Antibody Fv variants against a Xanthomonadales DUF3168 domain-containing protein

This site on a DUF3168 domain-containing protein from Xanthomonadales offers little hydrophobic surface. It mixes arginines, aspartates and threonines with a glycine-containing turn, where there is mostly backbone to hold. An antibody must replace the water around these polar groups with suitable partners while accommodating both signs of charge.

The target sequence is: MGETPIPWAILELVQTRLRTVRKAGGYRTDAGRDVRVEPAPFDPNDTARLTLYPLTTLYPDDARSASERGYTFVVEALVPVKLDNAQQRIVETIADIEDALDGFVQAPLALPLQFQESVLLDRPDGVAAMAAQLLFGTRYRRSVPR

The starting Fv is: VH: EVQLVESGGGLVQPGGSLRLSCAASEFTFSKYGMSWVRQAPGKGLEWVSVIRKGGRTFYADSVKGRFTISRDNSKNTLYLQMNSLRAEDTGVYYCARLPQLRLDYWGQGTLVTVSS VL: DIQMTQSPSSLSASVGDRVTITCQASQDILIALNWYQQKPGKAPKLLIFDAIILQTGVPSRFSASGSGTDFTFTISSLQPEDIATYYCHQSFEAPQTFGQGTRLEIK

The predicted pose of the binder on its target:
Amino acid sequence: MGETPIPWAILELVQTRLRTVRKAGGYRTDAGRDVRVEPAPFDPNDTARLTLYPLTTLYPDDARSASERGYTFVVEALVPVKLDNAQQRIVETIADIEDALDGFVQAPLALPLQFQESVLLDRPDGVAAMAAQLLFGTRYRRSVPR
Amino acid sequence: EVQLVESGGGLVQPGGSLRLSCAASEFTFSKYGMSWVRQAPGKGLEWVSVIRKGGRTFYADSVKGRFTISRDNSKNTLYLQMNSLRAEDTGVYYCARLPQLRLDYWGQGTLVTVSS
Amino acid sequence: DIQMTQSPSSLSASVGDRVTITCQASQDILIALNWYQQKPGKAPKLLIFDAIILQTGVPSRFSASGSGTDFTFTISSLQPEDIATYYCHQSFEAPQTFGQGTRLEIK
Repeated sequence: MGETPIPWAILELVQTRLRTVRKAGGYRTDAGRDVRVEPAPFDPNDTARLTLYPLTTLYPDDARSASERGYTFVVEALVPVKLDNAQQRIVETIADIEDALDGFVQAPLALPLQFQESVLLDRPDGVAAMAAQLLFGTRYRRSVPR
Repeated sequence: EVQLVESGGGLVQPGGSLRLSCAASEFTFSKYGMSWVRQAPGKGLEWVSVIRKGGRTFYADSVKGRFTISRDNSKNTLYLQMNSLRAEDTGVYYCARLPQLRLDYWGQGTLVTVSS
Repeated sequence: DIQMTQSPSSLSASVGDRVTITCQASQDILIALNWYQQKPGKAPKLLIFDAIILQTGVPSRFSASGSGTDFTFTISSLQPEDIATYYCHQSFEAPQTFGQGTRLEIK
């Protein structure tokens, strides 16, 4: 019932954008077939999966109003290790995510996304996947009745 | 401001060939995908081909096997090699810049007429 | 292939009128829909991308809505310079496809 918080609305738009990451659409991978905003157990018999995580909300040093917020979130990519080319696939998946999201315009909700970094993670014990995280930042203005 | 200027259009007989060029300026050409879109006289827009910044290419079924999109990043130029031309290939050919698969800036087009 | 059905095919309206054009995709294309304006004798110009986002420099009287298969483009108060043909375009999968176009004229 209440208005969706802006950080969550940003993740939902990003989810919809990432779901367009398909070979048929001109990308290297089909990573957009499984894009989630809630964590779930990874099934190693599935294809790659992307999961969005909120990370940081802050008041930026150069804010022009009291309602301005800096927001950072993570795109986590998991690729099954059983693929013959899992290492190549995760690198291609990182490239596709960056191609889809760097500069992604969300006006008037928030400023265009800015890519910050990507990193391959150590493979966690018991998970048959290669993992990567990509960080993106933006800014938005909080709606405050006054 | 982004600038795209097409050239190489003209009159050609069916079965002939033309090579279109699109000179790009005022942006870092190598960081963008590019596209060709055509428009027959009095008709709507028809997507022809795409080349992504990594070099992957895609074609409309109607031109596949006959047309070849390419680019030379050192010359900031997009090309369309058109072979085995048919009357239905007649139209204005636009080049356009393709960030995130949308056509954000277009050239003014070059006319191709395929007629005997 | 994804078919884009645009309606109406032509439209005549007065300055100040609210104008609405619709576009329907033959399958779910999420938000991968873009709107272009082509004035007579000119190249097309991107107005709206990702279903709802205004391209930089486009007047605020232009807007759009929709996702999935049904999309709407609106001019809130028609101006004389808005005489053009308007196209929707899906960028979800190759071959990318355009609607048939809507020719807009001022009464």

All structures here are computed, and each change in binding is a prediction model's judgement of the interface, not a measurement. Numbering is sequential along each chain. Antibody residues are marked heavy or light, and each variant is made from the template, the best design so far.

In the starting model, heavy CDR-H2 lies against target Gly26 to Arg28 and forms a salt bridge with target Asp99. Heavy Gln100 hydrogen-bonds to the backbone of target Ala100 and Asp102. The light chain covers the stretch from target Thr16 to Ala24 and also reaches target Val105.

The first variant, heavy Arg56Asp + light Leu30Tyr + light Phe92Asp, is predicted to be very harmful. In the template, heavy Arg56 hydrogen-bonds to the backbone of target Tyr27 and rests against target Arg28. Light Leu30 meets target Arg19, and light Phe92 covers target Thr20 and Arg22. The variant cannot be placed reliably, so its contacts are unknown, but putting acids near target arginines is evidently not enough here.

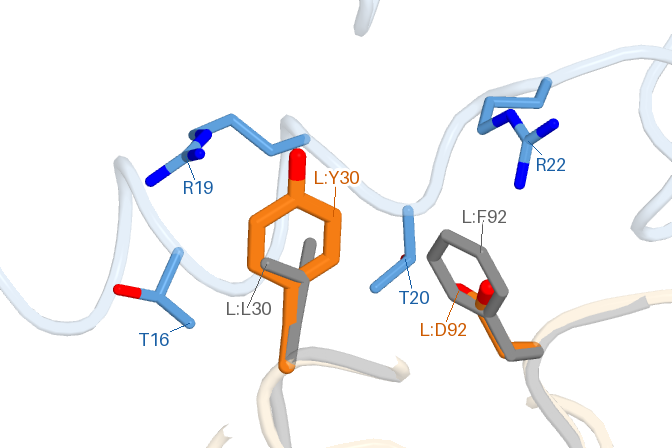
Light Phe92Asp and Leu30Tyr are laid onto the template's pose, with old side chains in gray, new ones in orange, and target Thr16, Arg19, Thr20 and Arg22 in blue. Throughout, dashed lines are the polar contacts of just the one model drawn; only those that persist from model to model count as bonds in the text.

Heavy Lys53Pro + heavy Leu101Phe + light Ile31Leu is also predicted to do great harm. The original residues contact target Asp99, Tyr27 and Thr16, respectively, and no dependable arrangement emerges for their replacements. Proline cannot keep the lysine's salt bridge and may distort the loop, though the other substitutions could share the blame.

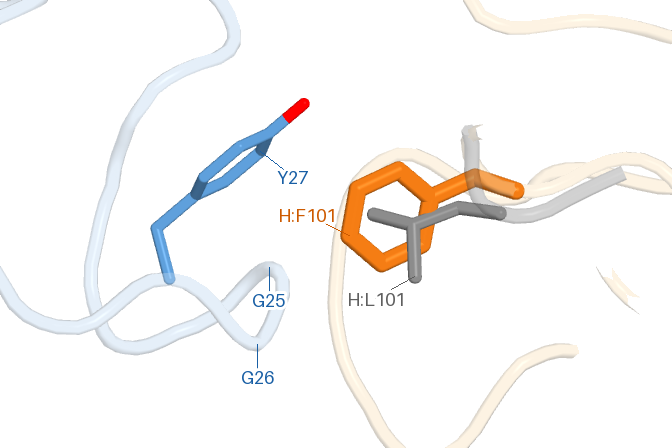
Heavy Leu101Phe is overlaid on the template's pose beside target Gly25, Gly26 and Tyr27.

Heavy Arg52Asn alone is predicted to be harmful. The arginine lies along target Gly26 and hydrogen-bonds to its backbone, whereas the asparagine variant has no clear placement. Asparagine can donate hydrogen bonds too, but probably lacks the reach.

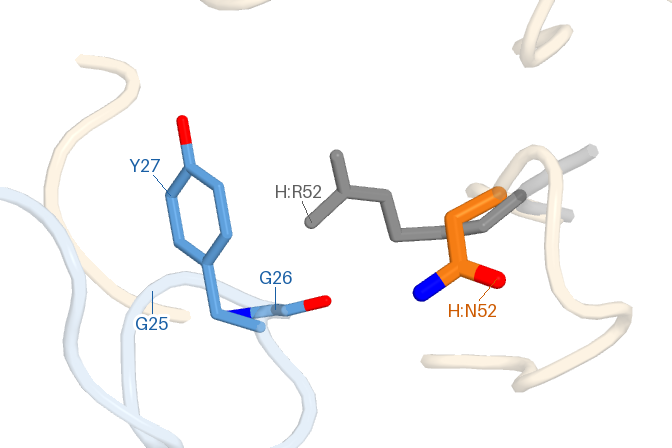
Heavy Arg52Asn is superimposed on the template's pose near target Gly25, Gly26 and Tyr27.

For heavy Phe58Leu, the prediction is helpful, and this variant becomes the template. Both side chains sit against target Gly26, so no new contact explains the gain. The smaller leucine may simply fit the turn more comfortably than a rigid ring.

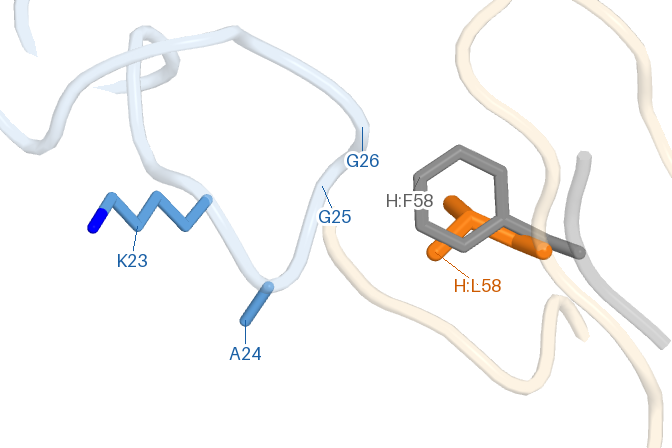
Heavy Phe58Leu is shown with target Lys23, Ala24, Gly25 and Gly26.

Heavy Gly54Asn is computed to be harmful and is set aside. The glycine only grazes target Arg28, while asparagine makes fuller contact with it. The added contact does not account for the loss; giving up glycine's backbone freedom may carry a cost in this template.

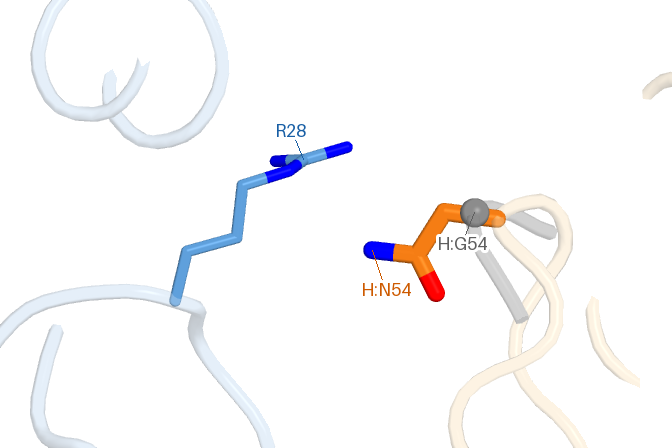
Heavy Gly54Asn appears next to target Arg28.

Heavy Pro99Tyr is predicted to help and joins the template. Proline has no consistent contact with the target, and tyrosine just brushes target Asp102 and Gly103. With so little new contact, the benefit could equally come from freeing the CDR-H3 backbone of proline's constraint.

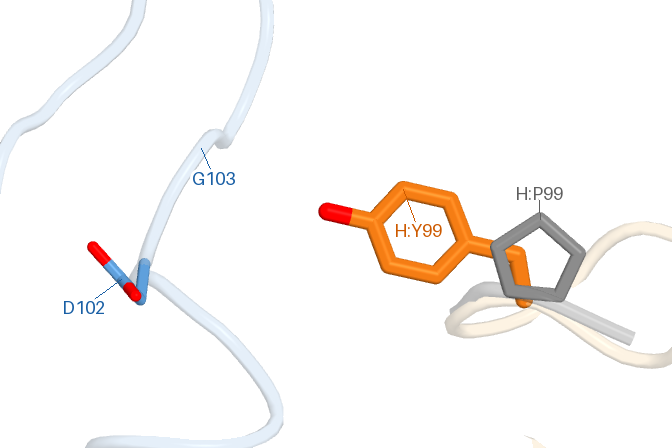
Heavy Pro99Tyr is drawn with target Asp102 and Gly103.

The combination heavy Arg52Phe + heavy Arg56Lys + light Asp50Asn is predicted to be severely harmful. In the template, the two arginines hydrogen-bond to the backbone of target Gly26 and Tyr27, and light Asp50 pairs with target Arg17. The new contacts are uncertain. Chemically, phenylalanine has no side-chain donor, lysine lacks arginine's broad, flat head, and asparagine has no charge, so any of the three could matter.

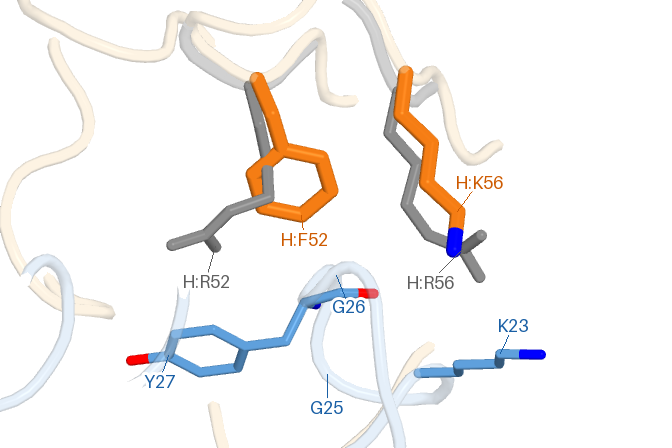
Heavy Arg56Lys and Arg52Phe are laid onto the template's pose with target Lys23, Gly25, Gly26 and Tyr27.

On its own, light Ile31Asp comes out as very harmful in the prediction. Isoleucine rests against target Thr16, and with aspartate the model finds no convincing complex. In this template, the cost of partly burying a charge may go unrepaid.

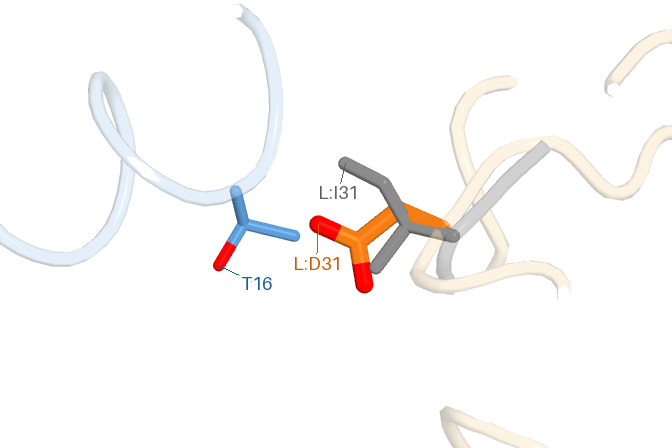
Light Ile31Asp is overlaid on the template's pose at target Thr16.

Heavy Gly54Asn + heavy Thr57Lys + light Phe92Leu is predicted to be harmless but brings no clear gain, so the template stands. Heavy Asn54, unlike the glycine it replaces, contacts target Arg28 and hydrogen-bonds to the backbone of target Gly26. Heavy position 57 has no steady partner before or after. Light Leu92 keeps the ring's contacts with target Thr20 and Arg22, and light Leu30 now reaches Thr20 too. Gains and costs may cancel.

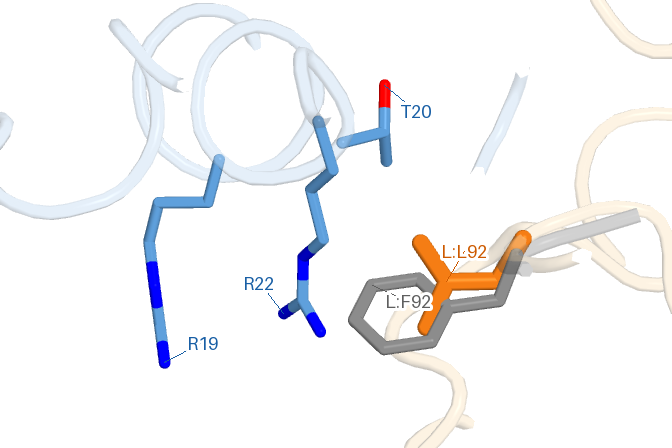
Light Phe92Leu is shown beside target Arg19, Thr20 and Arg22.

A large harmful effect is predicted for light Asp50Arg + light Ile53Val + light Phe92Asp. No reliable complex forms in the model, so the reasons are inferred from the template. The first substitution turns the salt-bridge partner of target Arg17 into a like charge, the second shortens a side chain touching target Val105, and the third removes nonpolar cover from target Thr20 and Arg22.

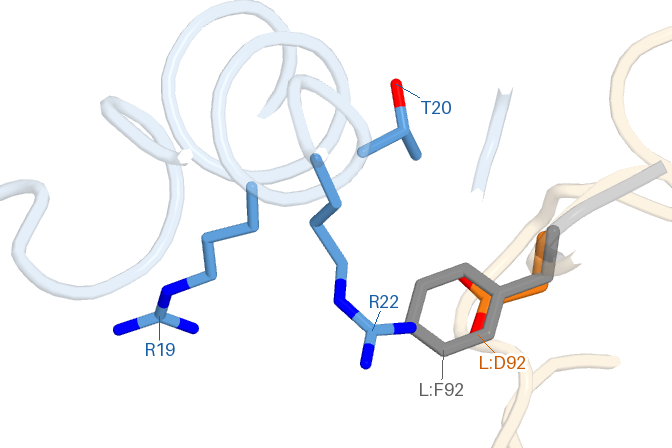
Light Phe92Asp is superimposed on the template's pose by target Arg19, Thr20 and Arg22.

Heavy Leu98Phe + light Ile31Asp + light Phe92Leu is predicted to be helpful, and all three enter the template. Heavy position 98 makes no lasting target contact with either side chain. Light Asp31 retains the contact with target Thr16, and light Leu92 those with target Thr20 and Arg22. Elsewhere, heavy Leu58 reaches target Gly25, light Leu30 reaches target Thr20, and heavy Gln100 adds a hydrogen bond to the backbone of target Asp99. Heavy Arg102 also no longer sits close to the like charge of target Arg17. The aspartate that was very harmful alone is thus accepted in this company, perhaps because the interface settles differently, but no single substitution can take the credit.

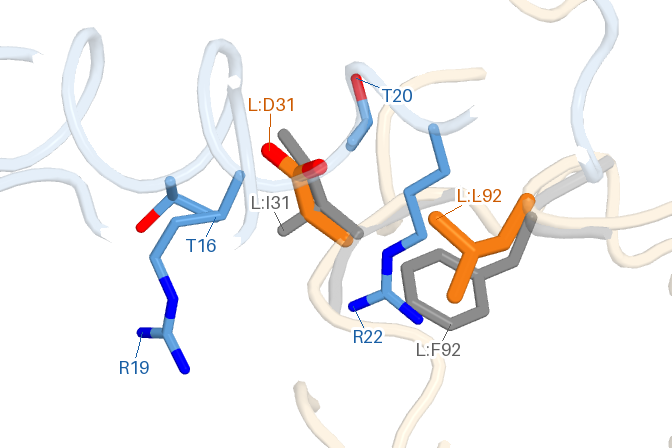
Light Phe92Leu and Ile31Asp are drawn with target Thr16, Arg19, Thr20 and Arg22.

Heavy Gly54Asn, made alone on this new template, is predicted to be very harmful. The glycine has no steady target contact to lose, and the asparagine's position is uncertain. Contacts leave this unexplained, although an effect on loop shape is again plausible.

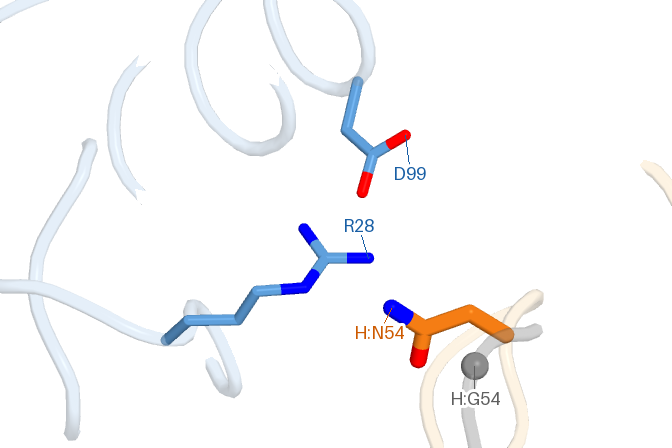
Heavy Gly54Asn is shown with target Arg28 and Asp99.

With light Leu92Glu, the predicted harm is large. Leucine lies against target Thr20 and Arg22, while the glutamate variant cannot be positioned with confidence. Together with the two variants carrying aspartate here, this suggests that the spot needs nonpolar contact despite the nearby positive charge.

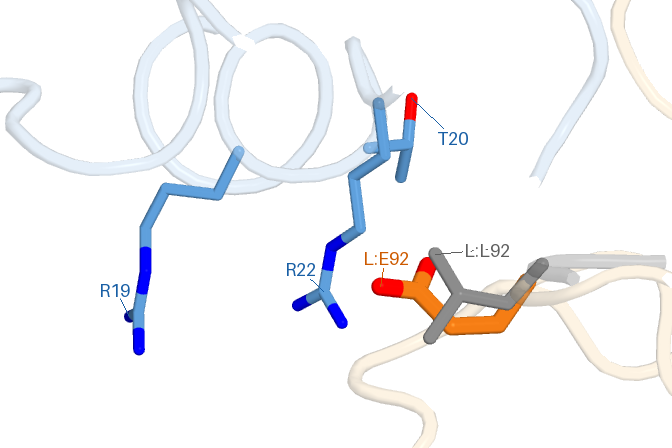
Light Leu92Glu is laid onto the template's pose near target Arg19, Thr20 and Arg22.

Heavy Arg102Ser is likewise predicted to be strongly harmful. The arginine only skims target Val105, yet serine leaves the model without a trustworthy complex. That faint contact hardly explains the result, and the arginine may instead support CDR-H3 or its fit against the light chain.

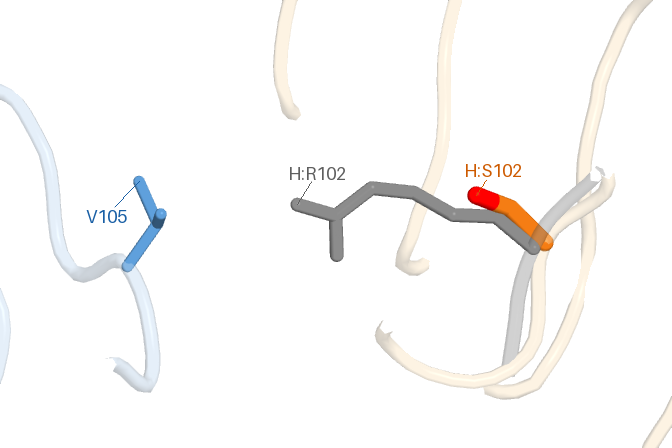
Heavy Arg102Ser is overlaid on the template's pose beside target Val105.

Heavy Gly54Asn + light Ile29Val + light Ala51Ile is computed to be helpful and becomes the template. Where glycine had no steady contact, heavy Asn54 meets target Arg28 and hydrogen-bonds to the backbone of target Gly26. That bond appears in both variants that tolerate the asparagine. Neither light position contacts the target consistently, before or after, but light Asp31 gains a salt bridge with target Arg17, and heavy Lys53 fits more closely against target Asp99. The light substitutions may act by adjusting their loops, though neither is tested alone.

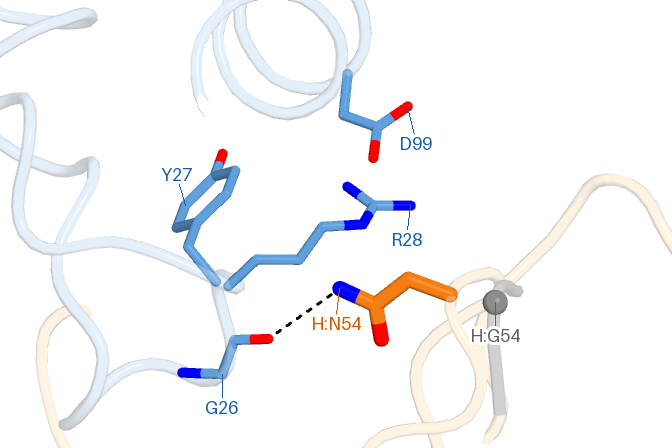
Heavy Gly54Asn appears among target Gly26, Tyr27, Arg28 and Asp99.

Heavy Arg52Tyr + heavy Arg102Tyr + light Phe49Leu is predicted to be very harmful and is not kept. Heavy Tyr52 lies against target Gly25 and Gly26, but lacks the arginine's hydrogen bond to the Gly25 backbone and its contact with target Tyr27. Heavy Tyr102 and light Leu49 both lose touch with target Val105. Heavy Leu58 also parts from the target's glycine turn, and heavy Gln100 loses its bond to target Asp99, suggesting a disturbance that spreads across the interface.

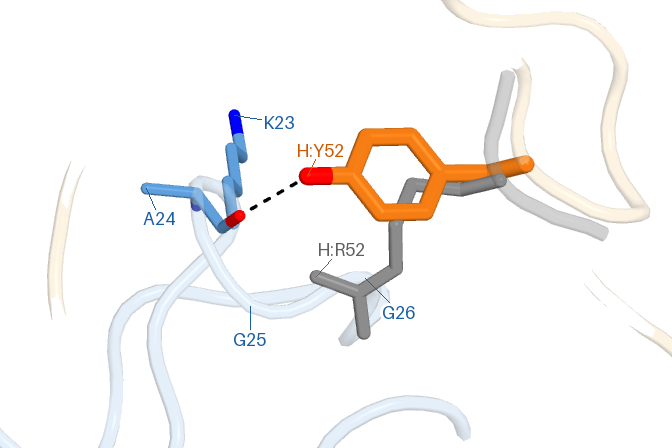
Heavy Arg52Tyr is shown with the template laid onto the variant's pose, beside target Lys23, Ala24, Gly25 and Gly26.

The best design carries heavy Gly54Asn + Phe58Leu + Leu98Phe + Pro99Tyr and light Ile29Val + Ile31Asp + Ala51Ile + Phe92Leu. Its interface is modelled with confidence, and its predicted binding is far better than that of the starting Fv.

Its sequence is: VH: EVQLVESGGGLVQPGGSLRLSCAASEFTFSKYGMSWVRQAPGKGLEWVSVIRKNGRTLYADSVKGRFTISRDNSKNTLYLQMNSLRAEDTGVYYCARFYQLRLDYWGQGTLVTVSS VL: DIQMTQSPSSLSASVGDRVTITCQASQDVLDALNWYQQKPGKAPKLLIFDIIILQTGVPSRFSASGSGTDFTFTISSLQPEDIATYYCHQSLEAPQTFGQGTRLEIK

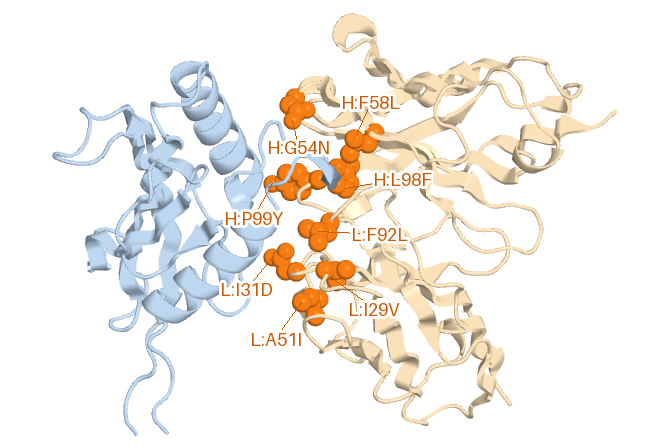
The whole final complex is shown with the target in pale blue, the Fv in pale orange, and side chains that differ from the start as orange spheres.

Against this target, the predictions favor hydrogen bonds to exposed backbone. Long donors at heavy Arg52 and Arg56 hold target Gly25 to Tyr27, with leucine preferred to phenylalanine beside them at heavy 58. Heavy Gln100 engages the backbone of target Asp99, Ala100 and Asp102, and light Ala94 pairs backbone to backbone with target Ala24. The favored design also matches charges at specific places: heavy Lys53 with target Asp99, light Asp31 and Asp50 with target Arg17, and light Glu93 with target Arg22. Nonpolar side chains complete the surface, with light Leu30 and Leu92 and heavy Leu101 around target Thr20, light Phe49 on target Val105, and light Ile53 on target Ala107.

The predictions argue against an acid at light 92, against replacing heavy Arg52, and against trimming heavy Arg102 merely because it makes little contact. Heavy Asn54 and light Asp31 are favored only when introduced with other substitutions, so each should be judged together with the loops around it.